A phenylalanine stood out on a loop of the target, an acyl-ACP thioesterase from the Terrabacteria group, where it lay in a nonpolar patch bordered by arginines and lysines. The binder facing it was a nanobody. All structures and binding outcomes here came from computation, and none from experiment.

Target sequence: MYEFNSRVRYSEIDHHGTLTLPALINYFQDCSTFQSEDVGLGTEVLKAEKRAWILSYWQVIAERYPALGERITIGTFPTEFKGLFGNRNFYIKDERGHMIAKAYSVWVFLDTETGRPVRPEEKDIKPYGMGEALDMPYEGRKISLPEETEVLEAFPVRRYHIDTNEHVNNCQYVQMALEFLPADRQFRQIRVEYKKSAVLGDVIYPKRSREEERTVIELCAENGRPYAVVEFK

Starting nanobody: QVQLVESGGGLVQAGGSLRLSCAASGSDFSEAAMGWYRQAPGKQRELVAAILSDGSTYYADSVKGRFTISRDNAKNTVYLQMNSLKPGDTAVYYCNLITVERRELQEYWGQGTQVTVSS

Predicted starting complex, target first:
């Protein structure tokens, strides 16, 4: 288990005065990054070993979004490794110790020379420890689409979407998808499937599918294959 | 376009054996990770066995020692040999193929094949 303390910053809020969903995801990604560095399995170590962890899927439950200046604790721990997948939980606690957000994530270990999934060895897993899965929903990695699909206006990938690897940052897919949802809504749950990295110069062809209790945004390439699938509830 | 076709399911008595096959087309099978999942009524789909492109394997604890996954790259086929079958193995079995493109997973599924184990 790894935890760090923070305060919700002005740059991390929207017009509600509370932490945005992309910023919440960034707190989780930072938490796992910090744990990896602290256990000696950080980005530079893995790069030297020609290895990387690839995020494939999120499921995030938010009971509430913390307000500007609120002190929070962000935590993470792996829950299991099965097949080629590593499962990891995340949480945010308020000052009273109540978990106001929880997440489930699925990761794949990659050989960066071949681009192929590989099974992590004991040395790649053991330093993290292991925790029991949090009490939250655990829906499958495949996000089903509602039948009614609406084609939305295409937009290009811009420089501010891109991370240091010249691919669209994981949180930016969620930010892109949110543009097609009501601005006054705060969602209790999102699920994200990461399907294909987009790069500078790619054009995103978004689609929106709706059911009574959920909206799914597909961020697609011109040929209709999704870069990411984002479900909002 | 990747297509996965499962076969070999059916009805078998407890203690019996079945061999599932999954034929893949439209992908470089030699670079893929392949797996078998199962889903019993009212339950979530669970990973049963996986085999990576380097030949390394994984088995769920519930099937270790009884099930064997293998692949034949020349036939673009992955197999699941299921021995000492129990009623609790009753489920729809799905073939799964995973490749990586631009450091993201591309995951494909077959339509499923029913396995029913009678007591």
């Amino acid at each position: 288990m790894y935890e760090f303390n923070s305060r919700v910053r002005y740059s991390e809020i929207d017009h509600h005065g509370t932490l945005t969903l992309p910023a919440l995801i960034n707190y989780f990604q930072d938490c796992s990054t910090f744990q990896s560095e602290d256990v000696g399995l950080g980005t530079e170590v893995l790069k030297a070993e020609k290895r990387a962890w690839i995020l494939s899927y999120w499921q995030v439950i938010a009971e509430r979004y913390p307000a500007l200046g609120e002190r929070i604790t962000i935590g993470t721990f792996p829950t299991e490794f099965k097949g080629l997948f590593g499962n990891r939980n995340f949480y945010i606690k308020d000052e009273r110790g109540h978990m106001i957000a929880k997440a489930y994530s699925v990761w794949v270990f990659l050989d960066t020379e071949t681009g192929r999934p590989v099974r992590p060895e004991e040395k790649d897993i053991k330093p993290y420890g292991m925790g029991e899965a949090l009490d939250m929903p655990y829906e499958g990695r495949k996000i089903s689409l509602p039948e009614e699909t609406e084609v939305l206006e295409a937009f290009p990938v811009r420089r501010y979407h891109i991370d240091t690897n010249e691919h669209v940052n994981n949180c930016q897919y969620v930010q892109m998808a949110l543009e097609f949802l009501p601005a006054d809504r705060q969602f209790r749950q999102i699920r994200v499937e990461y399907k294909k990295s987009a790069v500078l110069g790619d054009v995103i062809y978004p689609k929106r599918s709706r059911e009574e209790e959920r909206t799914v945004i597909e961020l697609c390439a011109e040929n209709g294959r999704p870069y990411a699938v984002v479900e909002f509830k | 376009q990747v297509q996965l076709v499962e076969s070999g399911g059916g009805l078998v008595q407890a203690g019996g054996s079945l061999r599932l096959s999954c034929a893949a087309s439209g992908s470089d099978f030699s670079e893929a990770a392949m797996g078998w999942y199962r889903q019993a009524p009212g339950k979530q789909r669970e990973l049963v066995a996986a085999i990576l492109s380097d030949g390394s394997t994984y088995y769920a604890d519930s099937v270790k020692g009884r099930f064997t996954i293998s692949r034949d790259n020349a036939k673009n086929t992955v197999y699941l040999q299921m021995n000492s079958l129990k009623p609790g193995d009753t489920a729809v079995y799905y073939c799964n193929l995973i490749t990586v493109e631009r450091r993201e997973l591309q995951e494909y599924w077959g339509q499923g094949t029913q396995v029913t184990v009678s007591s």

Numbering runs sequentially along each chain, without an antibody scheme. The phenylalanine was target F85, contacted by I98 and L105 of the nanobody's CDR3 loop. Each step was compared with the template, the best design up to that point.

## Step 1: S53L

The CDR2 substitution S53L brought a predicted loss of binding. The serine had only grazed target R116, and with leucine the complex could not be modelled with confidence. A bulkier, nonpolar side chain may have fitted poorly beside the arginine. The template stayed unchanged.

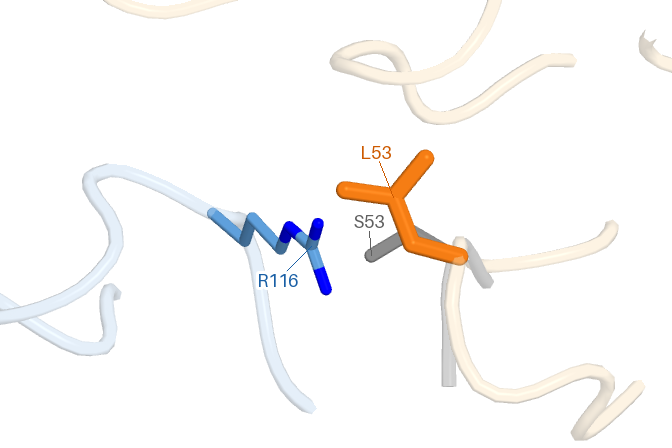
S53L near target R116, with the old side chain in gray, the new one in orange and the target in blue. Each close-up shows one of several predicted models, with close polar atoms joined by dashes; only those that persist from model to model count as bonds in the text.

## Step 2: Y58R

Y58R, also in CDR2, was predicted to diminish binding and was dropped. The tyrosine had rested against target K82 and G83, whereas the variant had no reliable placement. A ring can lie flat against glycine and the stem of a lysine, a fit that a flexible, positive arginine probably could not reproduce.

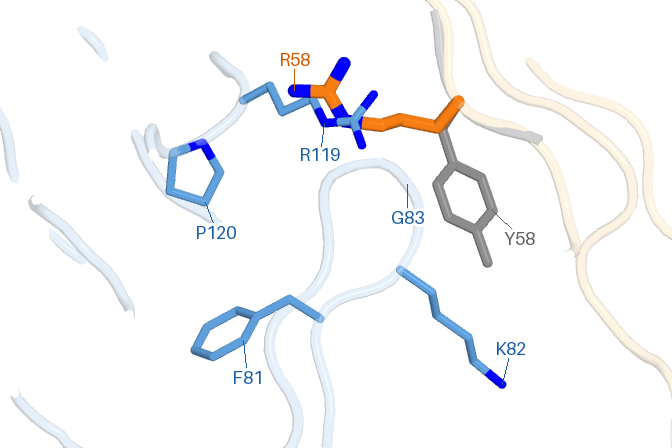
Y58R, laid onto the earlier design's pose, with target F81, K82, G83, R119 and P120.

## Step 3: E31D

With E31D in CDR1, predicted binding was essentially unchanged. Both acids lay against target R116 and formed a salt bridge with it, so the shorter side chain apparently made little difference. The template kept E31.

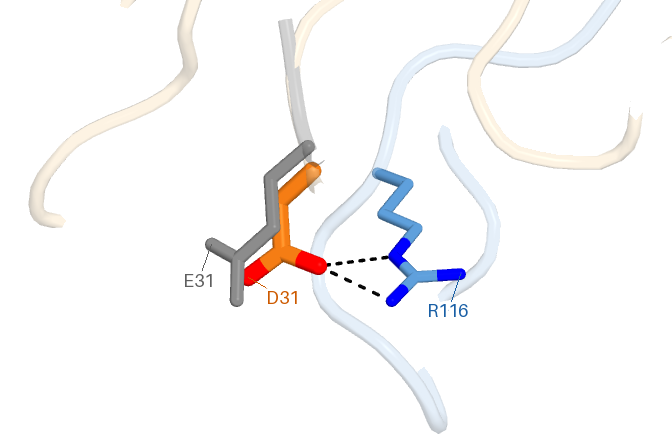
E31D beside target R116.

## Step 4: S56T and Y58S

Together, the CDR2 substitutions S56T and Y58S gave a predicted loss. Binder S56 had only brushed target R119, while Y58 had covered target K82 and G83. The variant yielded no trustworthy complex and was discarded. Removal of the ring was a plausible cause, consistent with step 2, but neither substitution was tested alone.

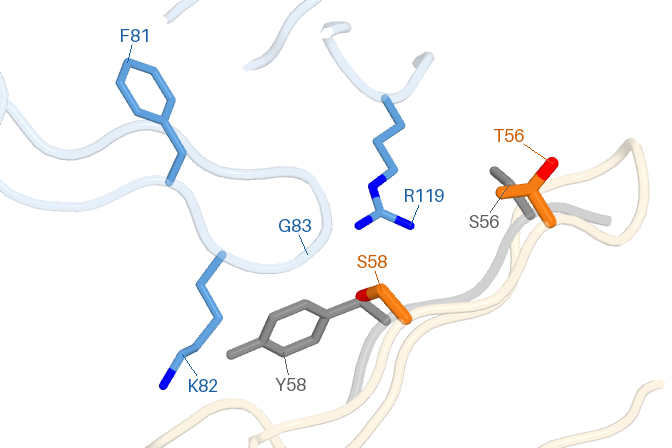
S56T and Y58S with target F81, K82, G83 and R119.

## Step 5: L52F

L52F in CDR2 was predicted to boost binding. Leucine had touched target L84, V118 and R119; phenylalanine kept these contacts and also reached G83 and P117. Binder A50 settled against target L84 as well. The broader ring probably filled this largely nonpolar surface better, even though binder R102 lost its packing on target K196 and binder E104 its hydrogen bond to target S197. F52 entered the template.

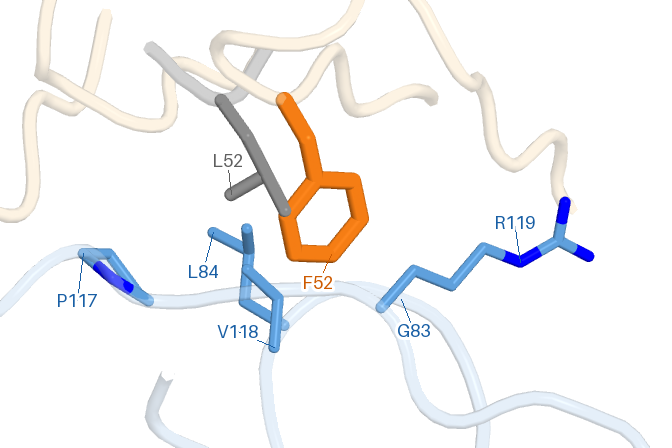
L52F among target G83, L84, P117, V118 and R119.

## Step 6: E31K

Reversing a CDR1 charge with E31K produced a predicted gain. Lysine still lay against target R116 but gave up the salt bridge, which was evidently dispensable. Farther away, binder E101 formed a salt bridge with target R225, and binder R102 regained its contact with target K196. A small shift of the whole nanobody may have helped, since the local contacts did not explain the result. K31 was carried forward.

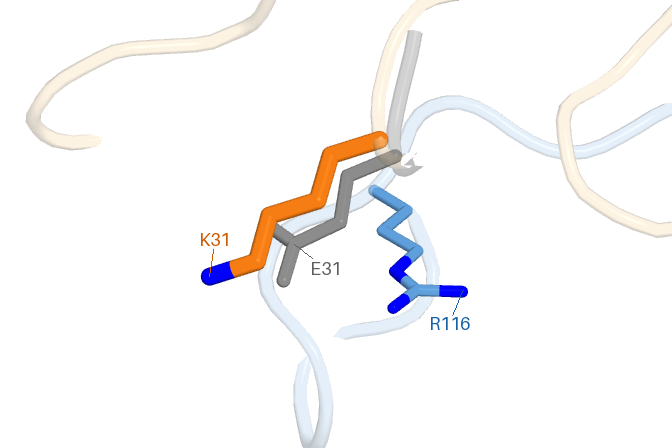
E31K next to target R116.

## Step 7: F52G

A predicted loss followed F52G. The ring had spanned target L84, P117, V118 and R119, and glycine made no lasting contact. Binder T57 also lost its backbone hydrogen bond to target R119, and binder I98 came away from target L84. The side chain at position 52 thus seemed to support its neighbours too. F52 remained.

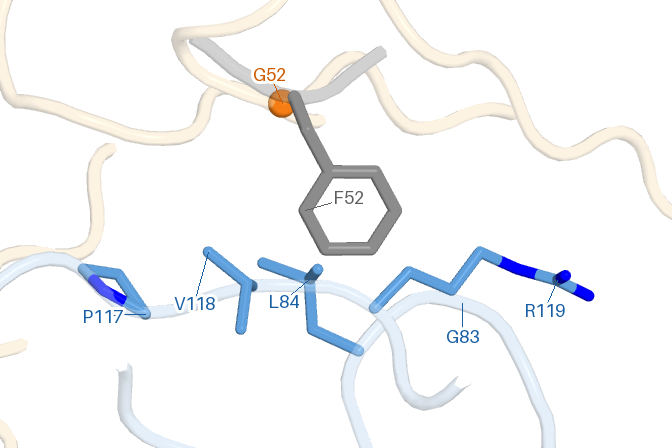
F52G with target G83, L84, P117, V118 and R119.

## Step 8: E107G

E107G in CDR3 was predicted to diminish binding sharply. The glutamate had formed a salt bridge with target R141, and with glycine no dependable binding arrangement emerged. That charge pair may have been an anchor, although glycine could also have loosened the loop. The template retained E107.

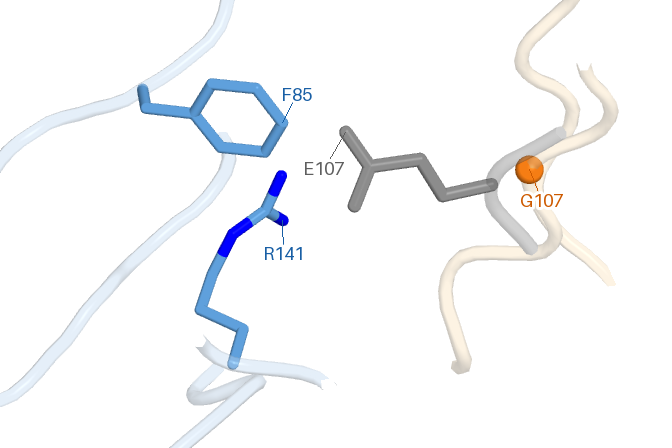
E107G near target F85 and R141.

## Step 9: S53D

Returning to CDR2, S53D led to a predicted loss and was set aside. Aspartate turned the serine's faint contact with target R116 into a salt bridge, but binder F52 lost contact with target P117. An exposed charge pair often earns little, because both partners must shed water. Considered with S53L, this suggested that a small side chain left the neighbouring ring best seated.

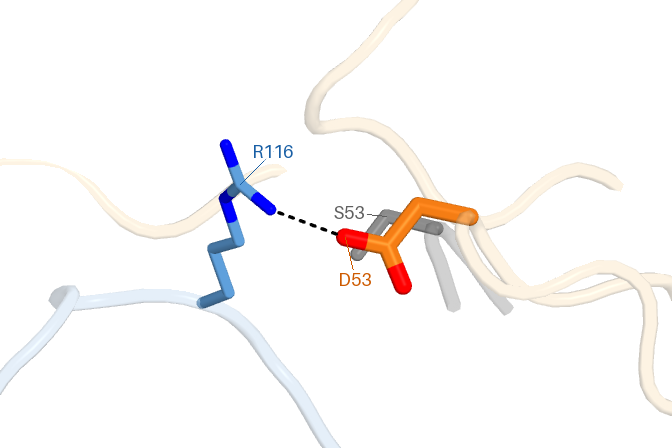
S53D beside target R116.

## Step 10: L105E

The CDR3 substitution L105E was predicted to diminish binding. Leucine had nestled against target S56, F85 and V108. Glutamate instead made a hydrogen bond to target S56 and a salt bridge with target R141. These polar contacts apparently could not repay the loss of hydrophobic packing, and L105 was kept.

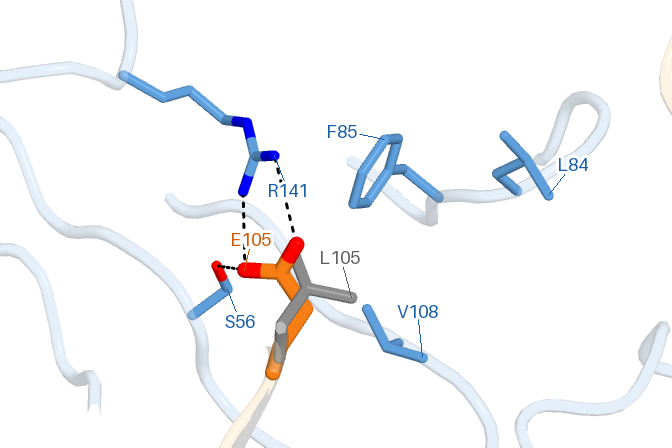
L105E among target S56, L84, F85, V108 and R141.

## Step 11: T57Y

T57Y in CDR2 delivered a predicted gain and joined the template. Both residues made a hydrogen bond to target R119 through their own backbone, and the ring added no target contact. The contacts therefore left this outcome unexplained.

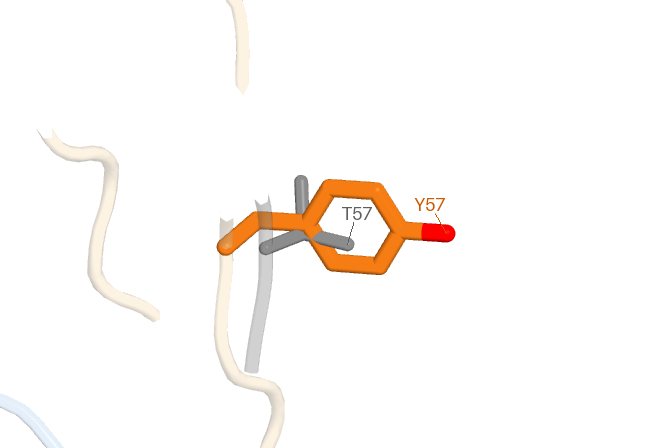
T57Y, with no target residue close enough to be drawn.

## Step 12: F52E

For F52E, the predicted loss was large. The ring's packing on target L84, P117, V118 and R119 was given up, and no convincing complex remained. Despite the nearby arginine, a carboxylate was probably costly to bury here. Phenylalanine, which had outperformed leucine, glycine and glutamate in the predictions, stayed.

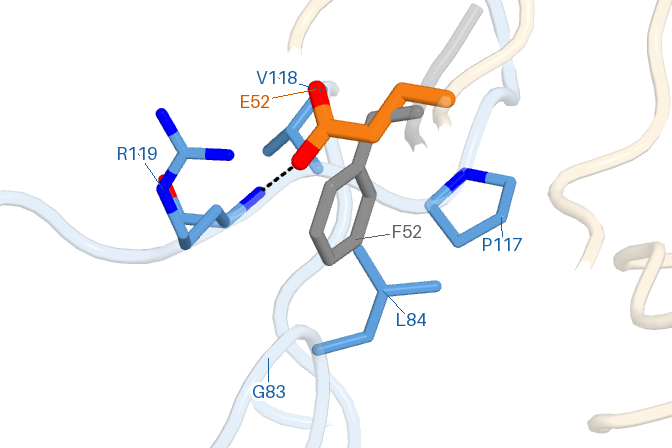
F52E with target G83, L84, P117, V118 and R119.

## Step 13: E104F and Q106D

Pairing E104F with Q106D in CDR3 resulted in a predicted loss, and neither was kept. E104 had lain along target Y194, K195, K196 and S197, whereas phenylalanine touched only K195 and K196. At position 106, a hydrogen bond to the backbone of target K195 gave way to a salt bridge with target R225. Binder R103 also left target I54, while binder F52 picked up target G83. CDR3 may have sat less snugly, but the effects of the substitutions could not be separated.

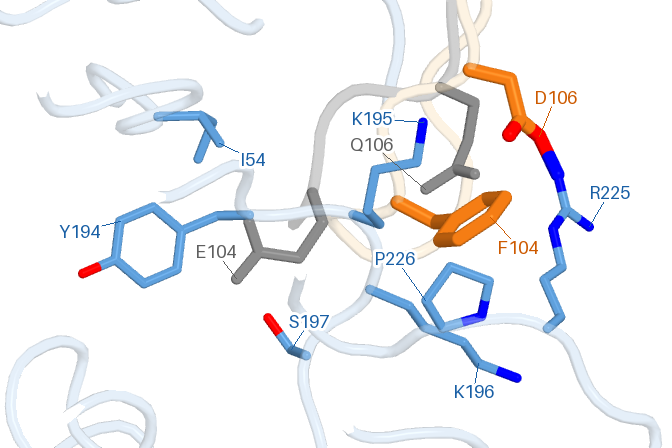
E104F and Q106D with target I54, Y194, K195, K196, S197, R225 and P226.

## Step 14: Y57N

Y57N left predicted binding about level. The backbone hydrogen bond to target R119 faded to a marginal contact, which suggested that neither this bond nor the ring was essential. With no clear advantage to asparagine, the template kept Y57.

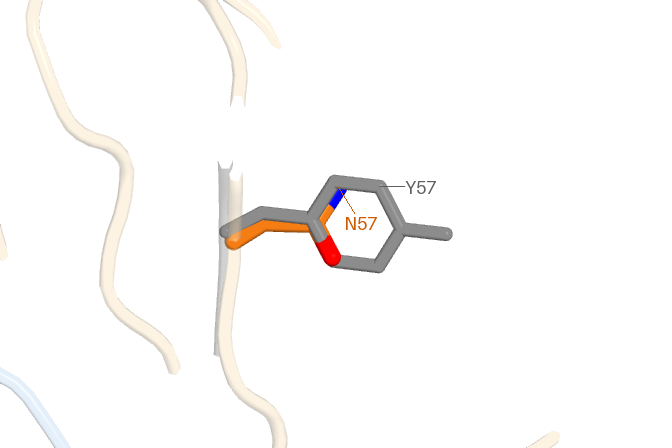
Y57N, with no target residue near enough to appear.

## Step 15: K31R

No appreciable change in binding was predicted for K31R. Arginine preserved the packing on target R116 and added a hydrogen bond to the backbone of target T114, but it also brought its positive charge close to that of R116. These effects may have cancelled, and K31 stayed.

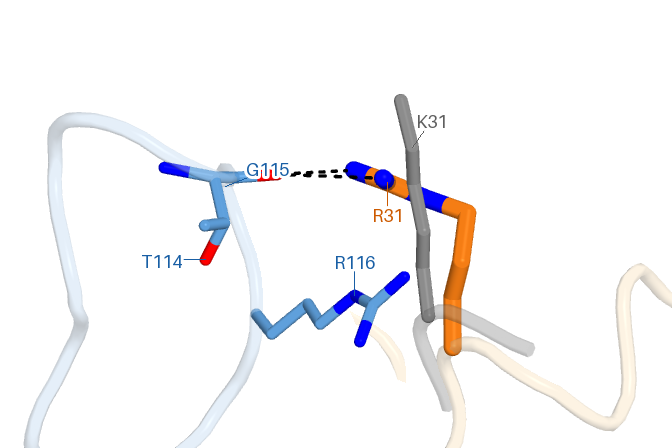
K31R near target T114, G115 and R116.

## Step 16: R102N and E104Y

In combination, the CDR3 substitutions R102N and E104Y were predicted to boost binding. R102 had made a salt bridge with target D202 and a hydrogen bond to the backbone of target S197, while pressing against the like-charged target K196. Asparagine merely skimmed S197. Tyrosine at position 104 maintained the packing along target Y194, K195, K196 and S197. Relief of charge repulsion, a broader packing surface or both could have contributed, as neither substitution was tried alone. Both were adopted.

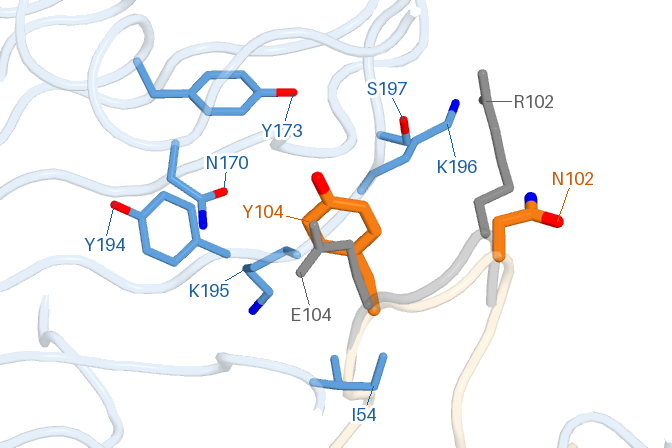
R102N and E104Y with target I54, N170, Y173, Y194, K195, K196 and S197.

## What the predictions favored

The best design overall carried E31K, L52F, T57Y, R102N and E104Y. It showed a large predicted gain over the starting nanobody, and its interface was modelled with confidence.

Final nanobody: QVQLVESGGGLVQAGGSLRLSCAASGSDFSKAAMGWYRQAPGKQRELVAAIFSDGSYYYADSVKGRFTISRDNAKNTVYLQMNSLKPGDTAVYYCNLITVENRYLQEYWGQGTQVTVSS

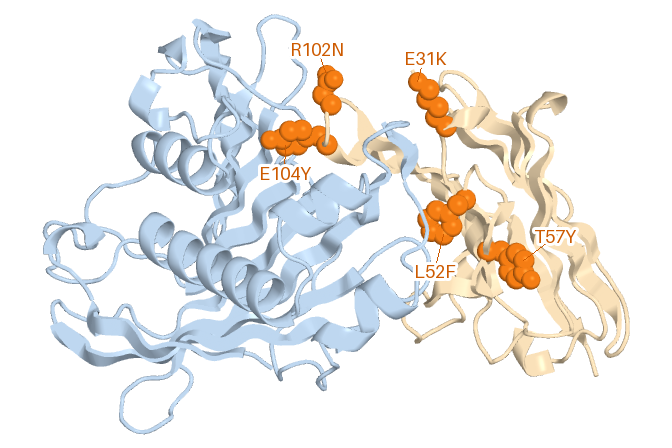
The final complex, with the target in pale blue, the binder in pale orange and the side chains that differ from the start as orange spheres.

The predictions favored nonpolar coverage at the centre of the site. This meant an aromatic residue at binder position 52 against target L84, P117, V118 and R119, and leucine at 105 against target F85 and V108, supported by the unvaried binder I98. Around that core, they favored tyrosine at 58 over target K82 and G83, glutamate at 107 paired with target R141, and a small serine at 53.

In CDR3, the preferred arrangement combined N102 with Y104 and retained Q106 on the backbone of target K195, though these positions were only tested in pairs. Toward the edges, position 31 did best with lysine or arginine, and 57 with tyrosine or asparagine.

The predictions argued against stripping the side chains from 52 or 107, replacing the ring at 58, or placing acids at 52, 53 or 105. Although this target offered many positive charges, new salt bridges that came at the expense of packing went with weaker predicted binding.